Designing an antibody Fv against a Bacillaceae cupin domain-containing protein

Target, a cupin domain-containing protein from Bacillaceae (residues unprefixed): MENIFNLQELMNKFKGSEHSYNEFFNTSSMSVGIYELKAGEIDTQQPHTEDELYFIISGESQMFVGENHFTVKDGSFVFVEKNVKHQFYDIKKDLTVIVIFSPAEYTLAK

Starting Fv (heavy chain H:, light chain L:, each numbered sequentially): VH: EVQLQQSGPELEKPGASVKISCMASGYDFTKYEMNWVKQSNGKSLEWIGNIVPSNGRTRYNQKFKDKATLTVDKSSSTAYMQLKSLTSEDSAVYYCARWNMSLDTDDDDDYWGQGTSVTVSS VL: DIVMTQSPATLSVTPGDRVSLSCRASQSIGFFLHWYQQKSHESPRLLIKYASKSVIPSRFSGSGSGSDFTLSINSVEPEDVGVYYCQNLFQGAITFGSGTKLEIK

Here is the predicted structure of the unmutated complex.
């Protein structure tokens, strides 16, 4: 198990990935990945069975979580409770987002 | 001025493949997704999928996942859709479209190609 | 899939009438709904985005949220003849209504 990760190295590793979300860390208690969306892109994500914490490394966008709508930008943290609908929209600047699931993504889906 | 110019009408046999082009001009091709839409019987609209020109990432309506393939050529600012294993149900008008997902209404309209008619003979 | 149901299927009107076209989603889509007009032999044209935001100041206005949406035409003109579609964009699950055909008597 690696204990240290570098953001730029991870982003270089995932360059050219066919997926917007790329996981780089997974344990029984959590999983973490990088979520990237281009300005103007449609966010197609669906509710997850695990709680999520988003950290906006860079970008600017509208977002809803449940019925709450707000602007996110560099440095924003967003909590999304399990099973709650959420979506980035009106993406003005390319988004780079760290997503932390607790417990690990899909642990509760089974 | 933004324009999406599609390739001309296609008449094909069942089982063939066809590749439709959509040439974009008047904007930075890499900054917007390109969507594809099927219109059947002059009325019914169905989203096929889209493609992100900067990296080629695609998303498909599940109904069209095994029918359509979306690609781009950044050097010519052209998007392509290939339809394979054609049947009479594929006879339709196909549009490319650059949709405006901004909340703002200034300077940002949707743009659609003129449509490409595909007819699959029986 | 989110099903978009439009009514009526056909609406015959007199120039100057005020009309309303209905679009219903099979589940809540918030305000993620666009309205399009398609005239004969033309590509669709965006009229309203996000339920209520008019693209061009015009006789067209949109209202509603959640699952019930309305396109209103304040005073119908002969050039408004065509088919009107609602489009769901909620979470990228793009679906269109079956359309309402607007005709002049």
């Amino acid at each position: 198990m690696e204990n240290i990760f570098n953001l730029q190295e991870l982003m270089n590793k995932f360059k050219g990935s066919e997926h917007s979300y790329n996981e780089f860390f997974n344990t029984s208690s959590m999983s973490v990945g990088i979520y990237e969306l281009k300005a103007g892109e449609i966010d197609t994500q669906q509710p997850h069975t695990e709680d999520e914490l988003y950290f906006i490394i860079s970008g600017e966008s509208q977002m809803f979580v449940g019925e709450n709508h707000f602007t996110v930008k560099d440095g924003s943290f967003v909590f999304v409770e399990k099973n709650v609908k959420h979506q980035f929209y009106d993406i003005k600047k390319d988004l780079t987002v760290i997503v932390i699931f607790s417990p690990a993504e899909y642990t509760l889906a089974k | 001025e933004v324009q999406l110019q599609q390739s001309g009408p296609e008449l094909e046999k069942p089982g063939a493949s066809v590749k439709i082009s959509c040439m974009a001009s008047g904007y930075d091709f890499t900054k917007y997704e390109m969507n594809w839409v099927k219109q059947s019987n002059g009325k019914s609209l169905e989203w096929i999928g889209n493609i992100v020109p900067s990296n080629g990432r695609t998303r498909y309506n599940q109904k069209f996942k095994d029918k359509a393939t979306l690609t781009v050529d950044k050097s010519s600012s052209t998007a392509y859709m290939q339809l394979k294993s054609l049947t009479s149900e594929d006879s339709a008008v196909y549009y490319c479209a650059r949709w405006n997902m901004s909340l703002d209404t200034d300077d940002d309209d949707d743009y659609w190609g003129q449509g490409t008619s595909v007819t699959v003979s029986s | 899939d989110i099903v978009m149901t439009q009514s009526p299927a056909t609406l015959s009107v007199t120039p100057g009438d005020r009309v309303s076209l209905s679009c219903r989603a099979s589940q809540s889509i918030g305000f993620f709904l666009h309205w399009y007009q398609q005239k004969s032999h033309e590509s669709p044209r965006l009229l309203i985005k996000y339920a209520s935001k008019s693209v061009i100041p015009s006789r067209f206005s949109g209202s509603g949220s959640g699952s019930d949406f309305t396109l209103s035409i304040n005073s119908v003109e002969p050039e408004d003849v065509g088919v009107y579609y609602c489009q769901n964009l909620f979470q990228g699950a793009i679906t269109f209504g079956s359309g309402t055909k607007l005709e002049i008597k």

All structures and binding effects here are predicted by computation, and none is measured experimentally.

1. Problem: How does a variant with H:R57L in CDR-H2 and L:F90D in CDR-L3 fare? Solution: It greatly underperforms the start in silico and cannot be placed reliably on the target. H:R57 lies against E18, H19 and S20, hydrogen-bonds to S20 and forms a salt bridge with E41, while L:F90 rests on F64 and K85. Leucine cannot make those polar bonds, and aspartate probably suits F64 poorly, so either substitution could be responsible. The start remains the working design.

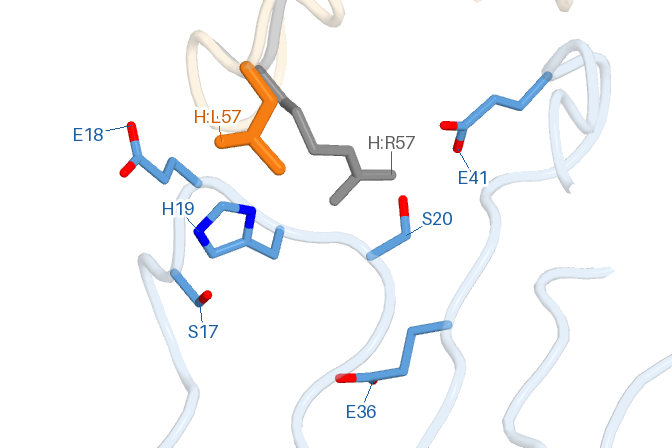
H:R57L is overlaid on the earlier pose near E18, H19, S20 and E41, with the old side chain gray, the new one orange and target residues blue. Throughout, dashed lines are the polar contacts of just the one model drawn; some don't hold up in repeat predictions, and the text doesn't count them.

2. Problem: What follows from H:N35R in CDR-H1 with L:F32S in CDR-L1? Solution: The variant underperforms badly in silico, with no dependable pose. H:N35 only grazes I42, whereas L:F32 sits against F64, Q87 and Y89. Arginine may crowd its site, and serine may leave the aromatic patch uncovered.

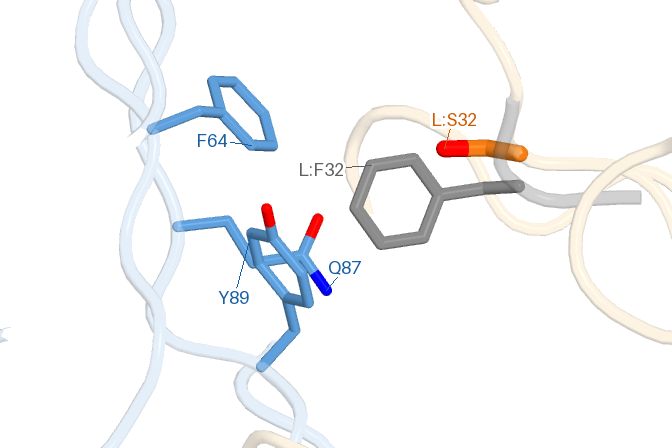
L:F32S is overlaid on the earlier pose beside F64, Q87 and Y89.

3. Problem: What if L:F32I accompanies L:G92S in CDR-L3? Solution: This pair also underperforms by a wide margin in silico, and its placement is uncertain. Isoleucine is hydrophobic but lacks a flat ring to set against F64 and Y89. L:G92 skims I42, D43, T44 and Q87, where even serine might be cramped.

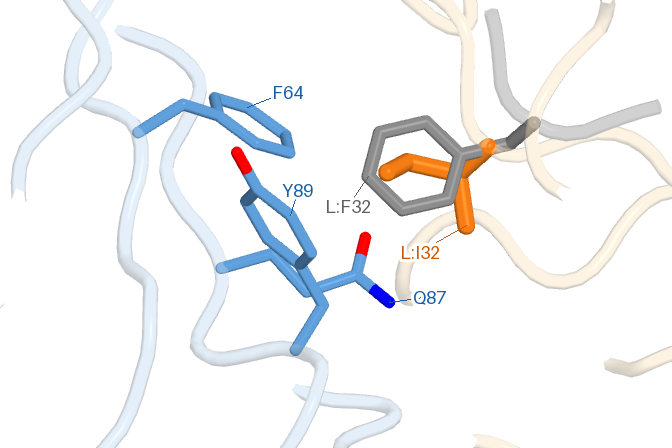
L:F32I appears with F64, Q87 and Y89.

4. Problem: What does H:L103N in CDR-H3 do? Solution: Alone, it makes the variant underperform severely in silico, leaving no trustworthy pose. H:L103 nestles against Y89 and D90, and its backbone hydrogen-bonds to D90. Asparagine could offer the same backbone bond, so the likely cost is lost nonpolar packing.

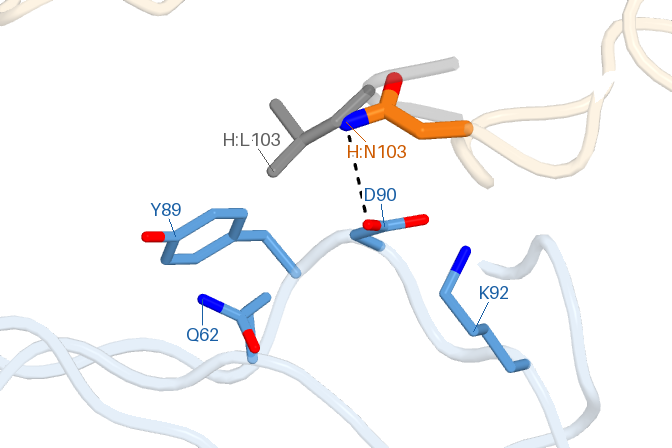
H:L103N is shown near Q62, Y89, D90 and K92.

5. Problem: How do H:R59H in CDR-H2 and H:M101L in CDR-H3 perform together? Solution: The variant outperforms the start in silico and becomes the working design. H:H59 stays against T44 but gives up arginine's hydrogen bond to the I42 backbone. H:L101 covers I42 as methionine does. Less flexible side chains may help, but the contacts neither explain the gain nor single out one substitution.

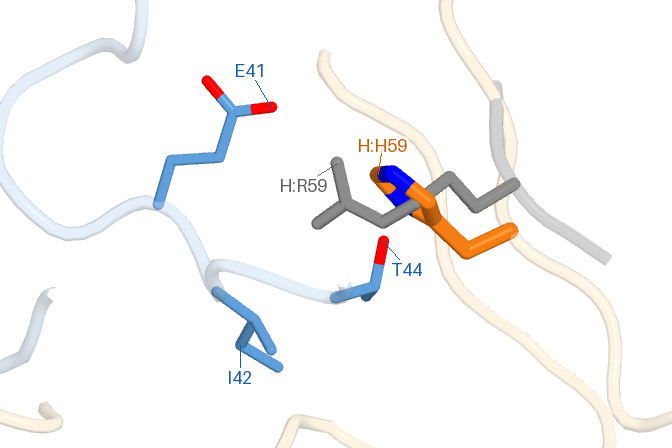
H:R59H is drawn with E41, I42 and T44.

6. Problem: What comes of H:S54T in CDR-H2 with H:D104G in CDR-H3? Solution: In silico, it underperforms the working design. Serine and threonine alike only brush K38. Glycine removes the salt bridge from H:D104 to K92, and the hydrogen bond from H:S102 to K92 disappears too. These losses are the likelier cause, though neither substitution is tested alone.

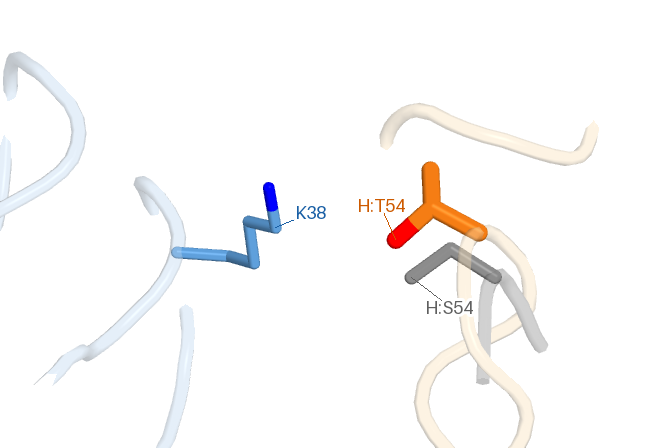
H:S54T appears beside K38.

7. Problem: How does the pairing of L:F32Y and L:F90Y fare? Solution: It underperforms heavily in silico and yields no reliable placement. Both phenylalanines lean on F64, with L:F32 also meeting Q87 and Y89, and L:F90 meeting K85. Tyrosine keeps the ring, so an added hydroxyl may lack room or a bonding partner at one or both sites.

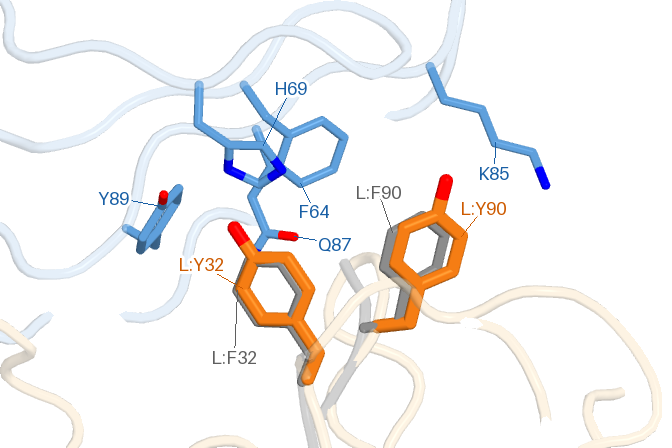
L:F32Y and L:F90Y are overlaid on the earlier pose among F64, H69, K85, Q87 and Y89.

8. Problem: What happens with H:D104A and L:G92L? Solution: The variant underperforms sharply in silico, its pose unresolved. Alanine cannot form the salt bridge to K92, and leucine adds bulk where glycine passes close to I42, D43 and T44. Lost charge pairing and crowding may both contribute.

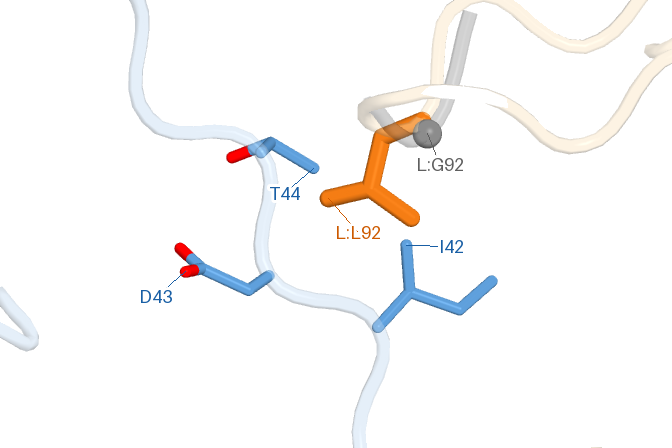
L:G92L is overlaid on the earlier pose near I42, D43 and T44.

9. Problem: What is the effect of H:E33I in CDR-H1? Solution: The variant roughly ties the working design in silico and is not kept. Isoleucine preserves packing against E41 and removes a negative charge beside it. However, glutamate's hydrogen bond to the I42 backbone goes, as does the backbone bond from H:L103 to D90. These losses may cancel the relief from repulsion.

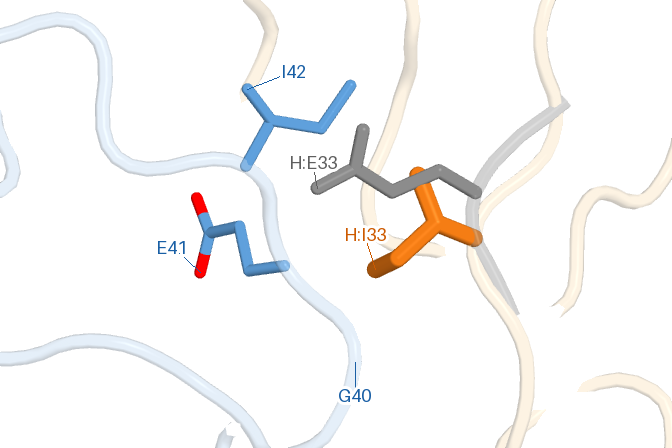
H:E33I is shown with G40, E41 and I42.

10. Problem: What about H:E33S with L:Q91L in CDR-L3? Solution: This variant outperforms in silico, so both substitutions join the working design. H:S33 removes the like charge near E41 and only grazes G40 and E41. L:L91 packs against K85 and keeps its backbone bond to Q87. Glutamine's hydrogen bonds to the Q45 and H86 backbones vanish, along with packing on Q87 by both it and L:F32. Reduced repulsion, nonpolar contact with K85, or both may outweigh those losses.

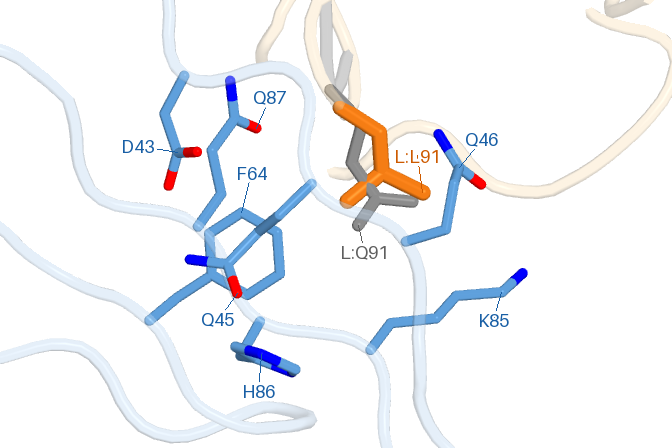
L:Q91L appears among Q45, F64, K85, H86 and Q87.

11. Problem: What results from H:N55W in CDR-H2 and L:F31W in CDR-L1? Solution: Performance in silico is about level, and the working design stands. H:W55 lies against E36 and K38, where asparagine scarcely reaches K38. L:W31 retains the contacts with H69 and Y89, and L:F32 now meets H69 too. The contacts do not reveal why the extra packing brings no net benefit.

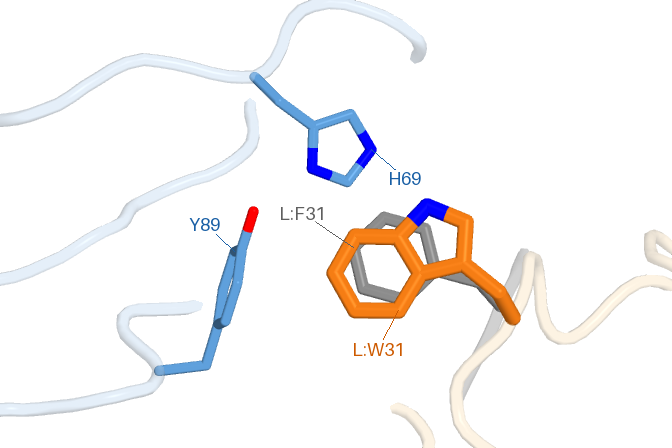
L:F31W is drawn beside H69 and Y89.

12. Problem: How does L:F90L do on its own? Solution: It underperforms the working design in silico. Leucine still touches F64 but loses K85, suggesting that the broader phenyl ring is better able to span both.

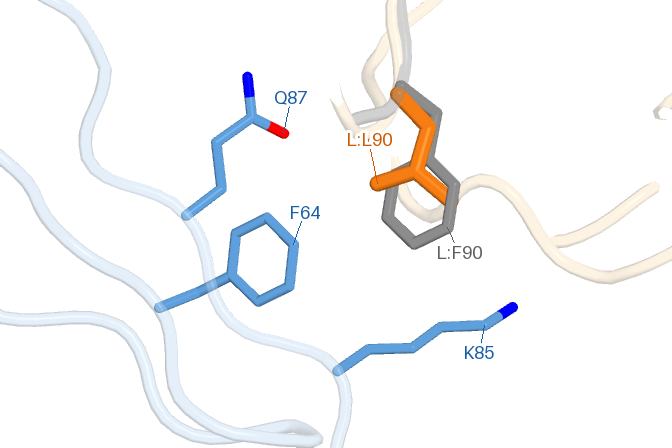
L:F90L is shown near F64, K85 and Q87.

13. Problem: What do H:L101Y and H:L103K produce? Solution: The combination underperforms in silico. H:Y101 extends its packing from I42 to G40 and E41 and forms a backbone bond with G40, while the light chain gains contacts with I42, D43 and Q46. H:K103 keeps the interactions with Y89 and D90 but drops leucine's contact with Q62, and H:V52 loses E41. Placing a charge at a site suited to leucine may outweigh the gains, though tyrosine could also be responsible.

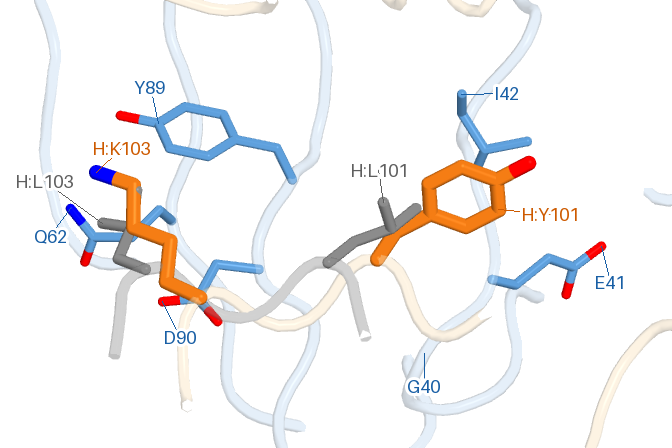
H:L101Y and H:L103K appear with G40, E41, I42, Q62, Y89 and D90.

14. Problem: What does H:N55K change? Solution: The variant outperforms in silico and takes over as the working design. Asparagine's faint contact with K38 gives way to a hydrogen bond from lysine to the K15 backbone. The longer side chain probably reaches an acceptor that asparagine cannot.

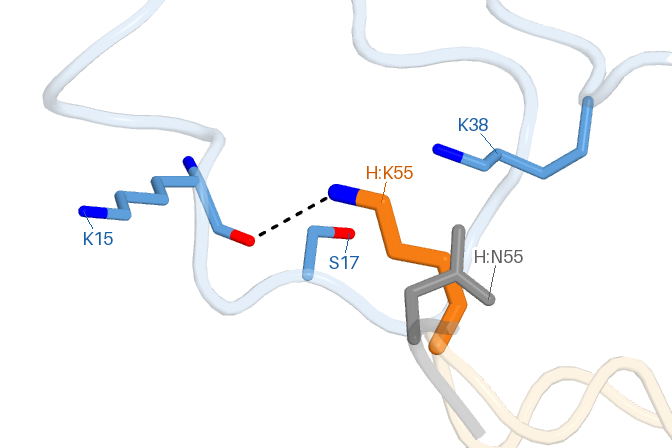
H:N55K is drawn with K15, S17 and K38.

15. Problem: How does H:K31D in CDR-H1 fare? Solution: It approximately matches the working design in silico and is not adopted. Either side chain hardly meets A39, so the position seems too peripheral for charge reversal to matter.

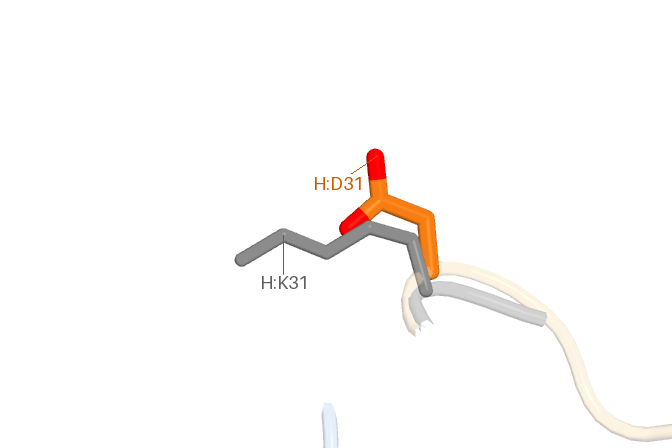
H:K31D is shown with no target residue near enough to draw.

The best design is variant 14, which far outperforms the start in silico and has a confidently predicted interface. It carries H:E33S, H:N55K, H:R59H, H:M101L and L:Q91L.

Final sequence: VH: EVQLQQSGPELEKPGASVKISCMASGYDFTKYSMNWVKQSNGKSLEWIGNIVPSKGRTHYNQKFKDKATLTVDKSSSTAYMQLKSLTSEDSAVYYCARWNLSLDTDDDDDYWGQGTSVTVSS VL: DIVMTQSPATLSVTPGDRVSLSCRASQSIGFFLHWYQQKSHESPRLLIKYASKSVIPSRFSGSGSGSDFTLSINSVEPEDVGVYYCQNLFLGAITFGSGTKLEIK

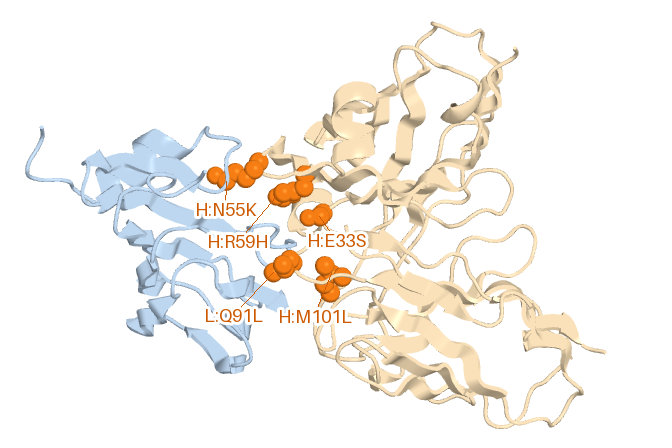
The whole final complex shows the target in pale blue, the binder in pale orange and side chains that differ from the start as orange spheres.

The predictions favor nonpolar cover over the target's F64 and Y89 region: phenylalanine at L:32 and L:90, an aromatic ring at L:31 and leucine at H:103. The evidence is clearest for H:L103 and L:F90, each substituted alone. Around this patch, they favor H:R57 paired with E41, H:D104 and H:S102 engaging K92, and H:K55 reaching the K15 backbone. Leucine at H:101 against I42 with histidine at H:59 against T44 is supported as a pair, as is a small, neutral H:S33 with leucine at L:91 against F64 and K85.

They argue against asparagine at H:103 and leucine at L:90. Less directly, through paired substitutions, they discourage breaking either salt bridge, replacing L:F32, adding hydroxyls to both L:F32 and L:F90, or enlarging L:G92. Extra contacts alone do not ensure better predicted binding.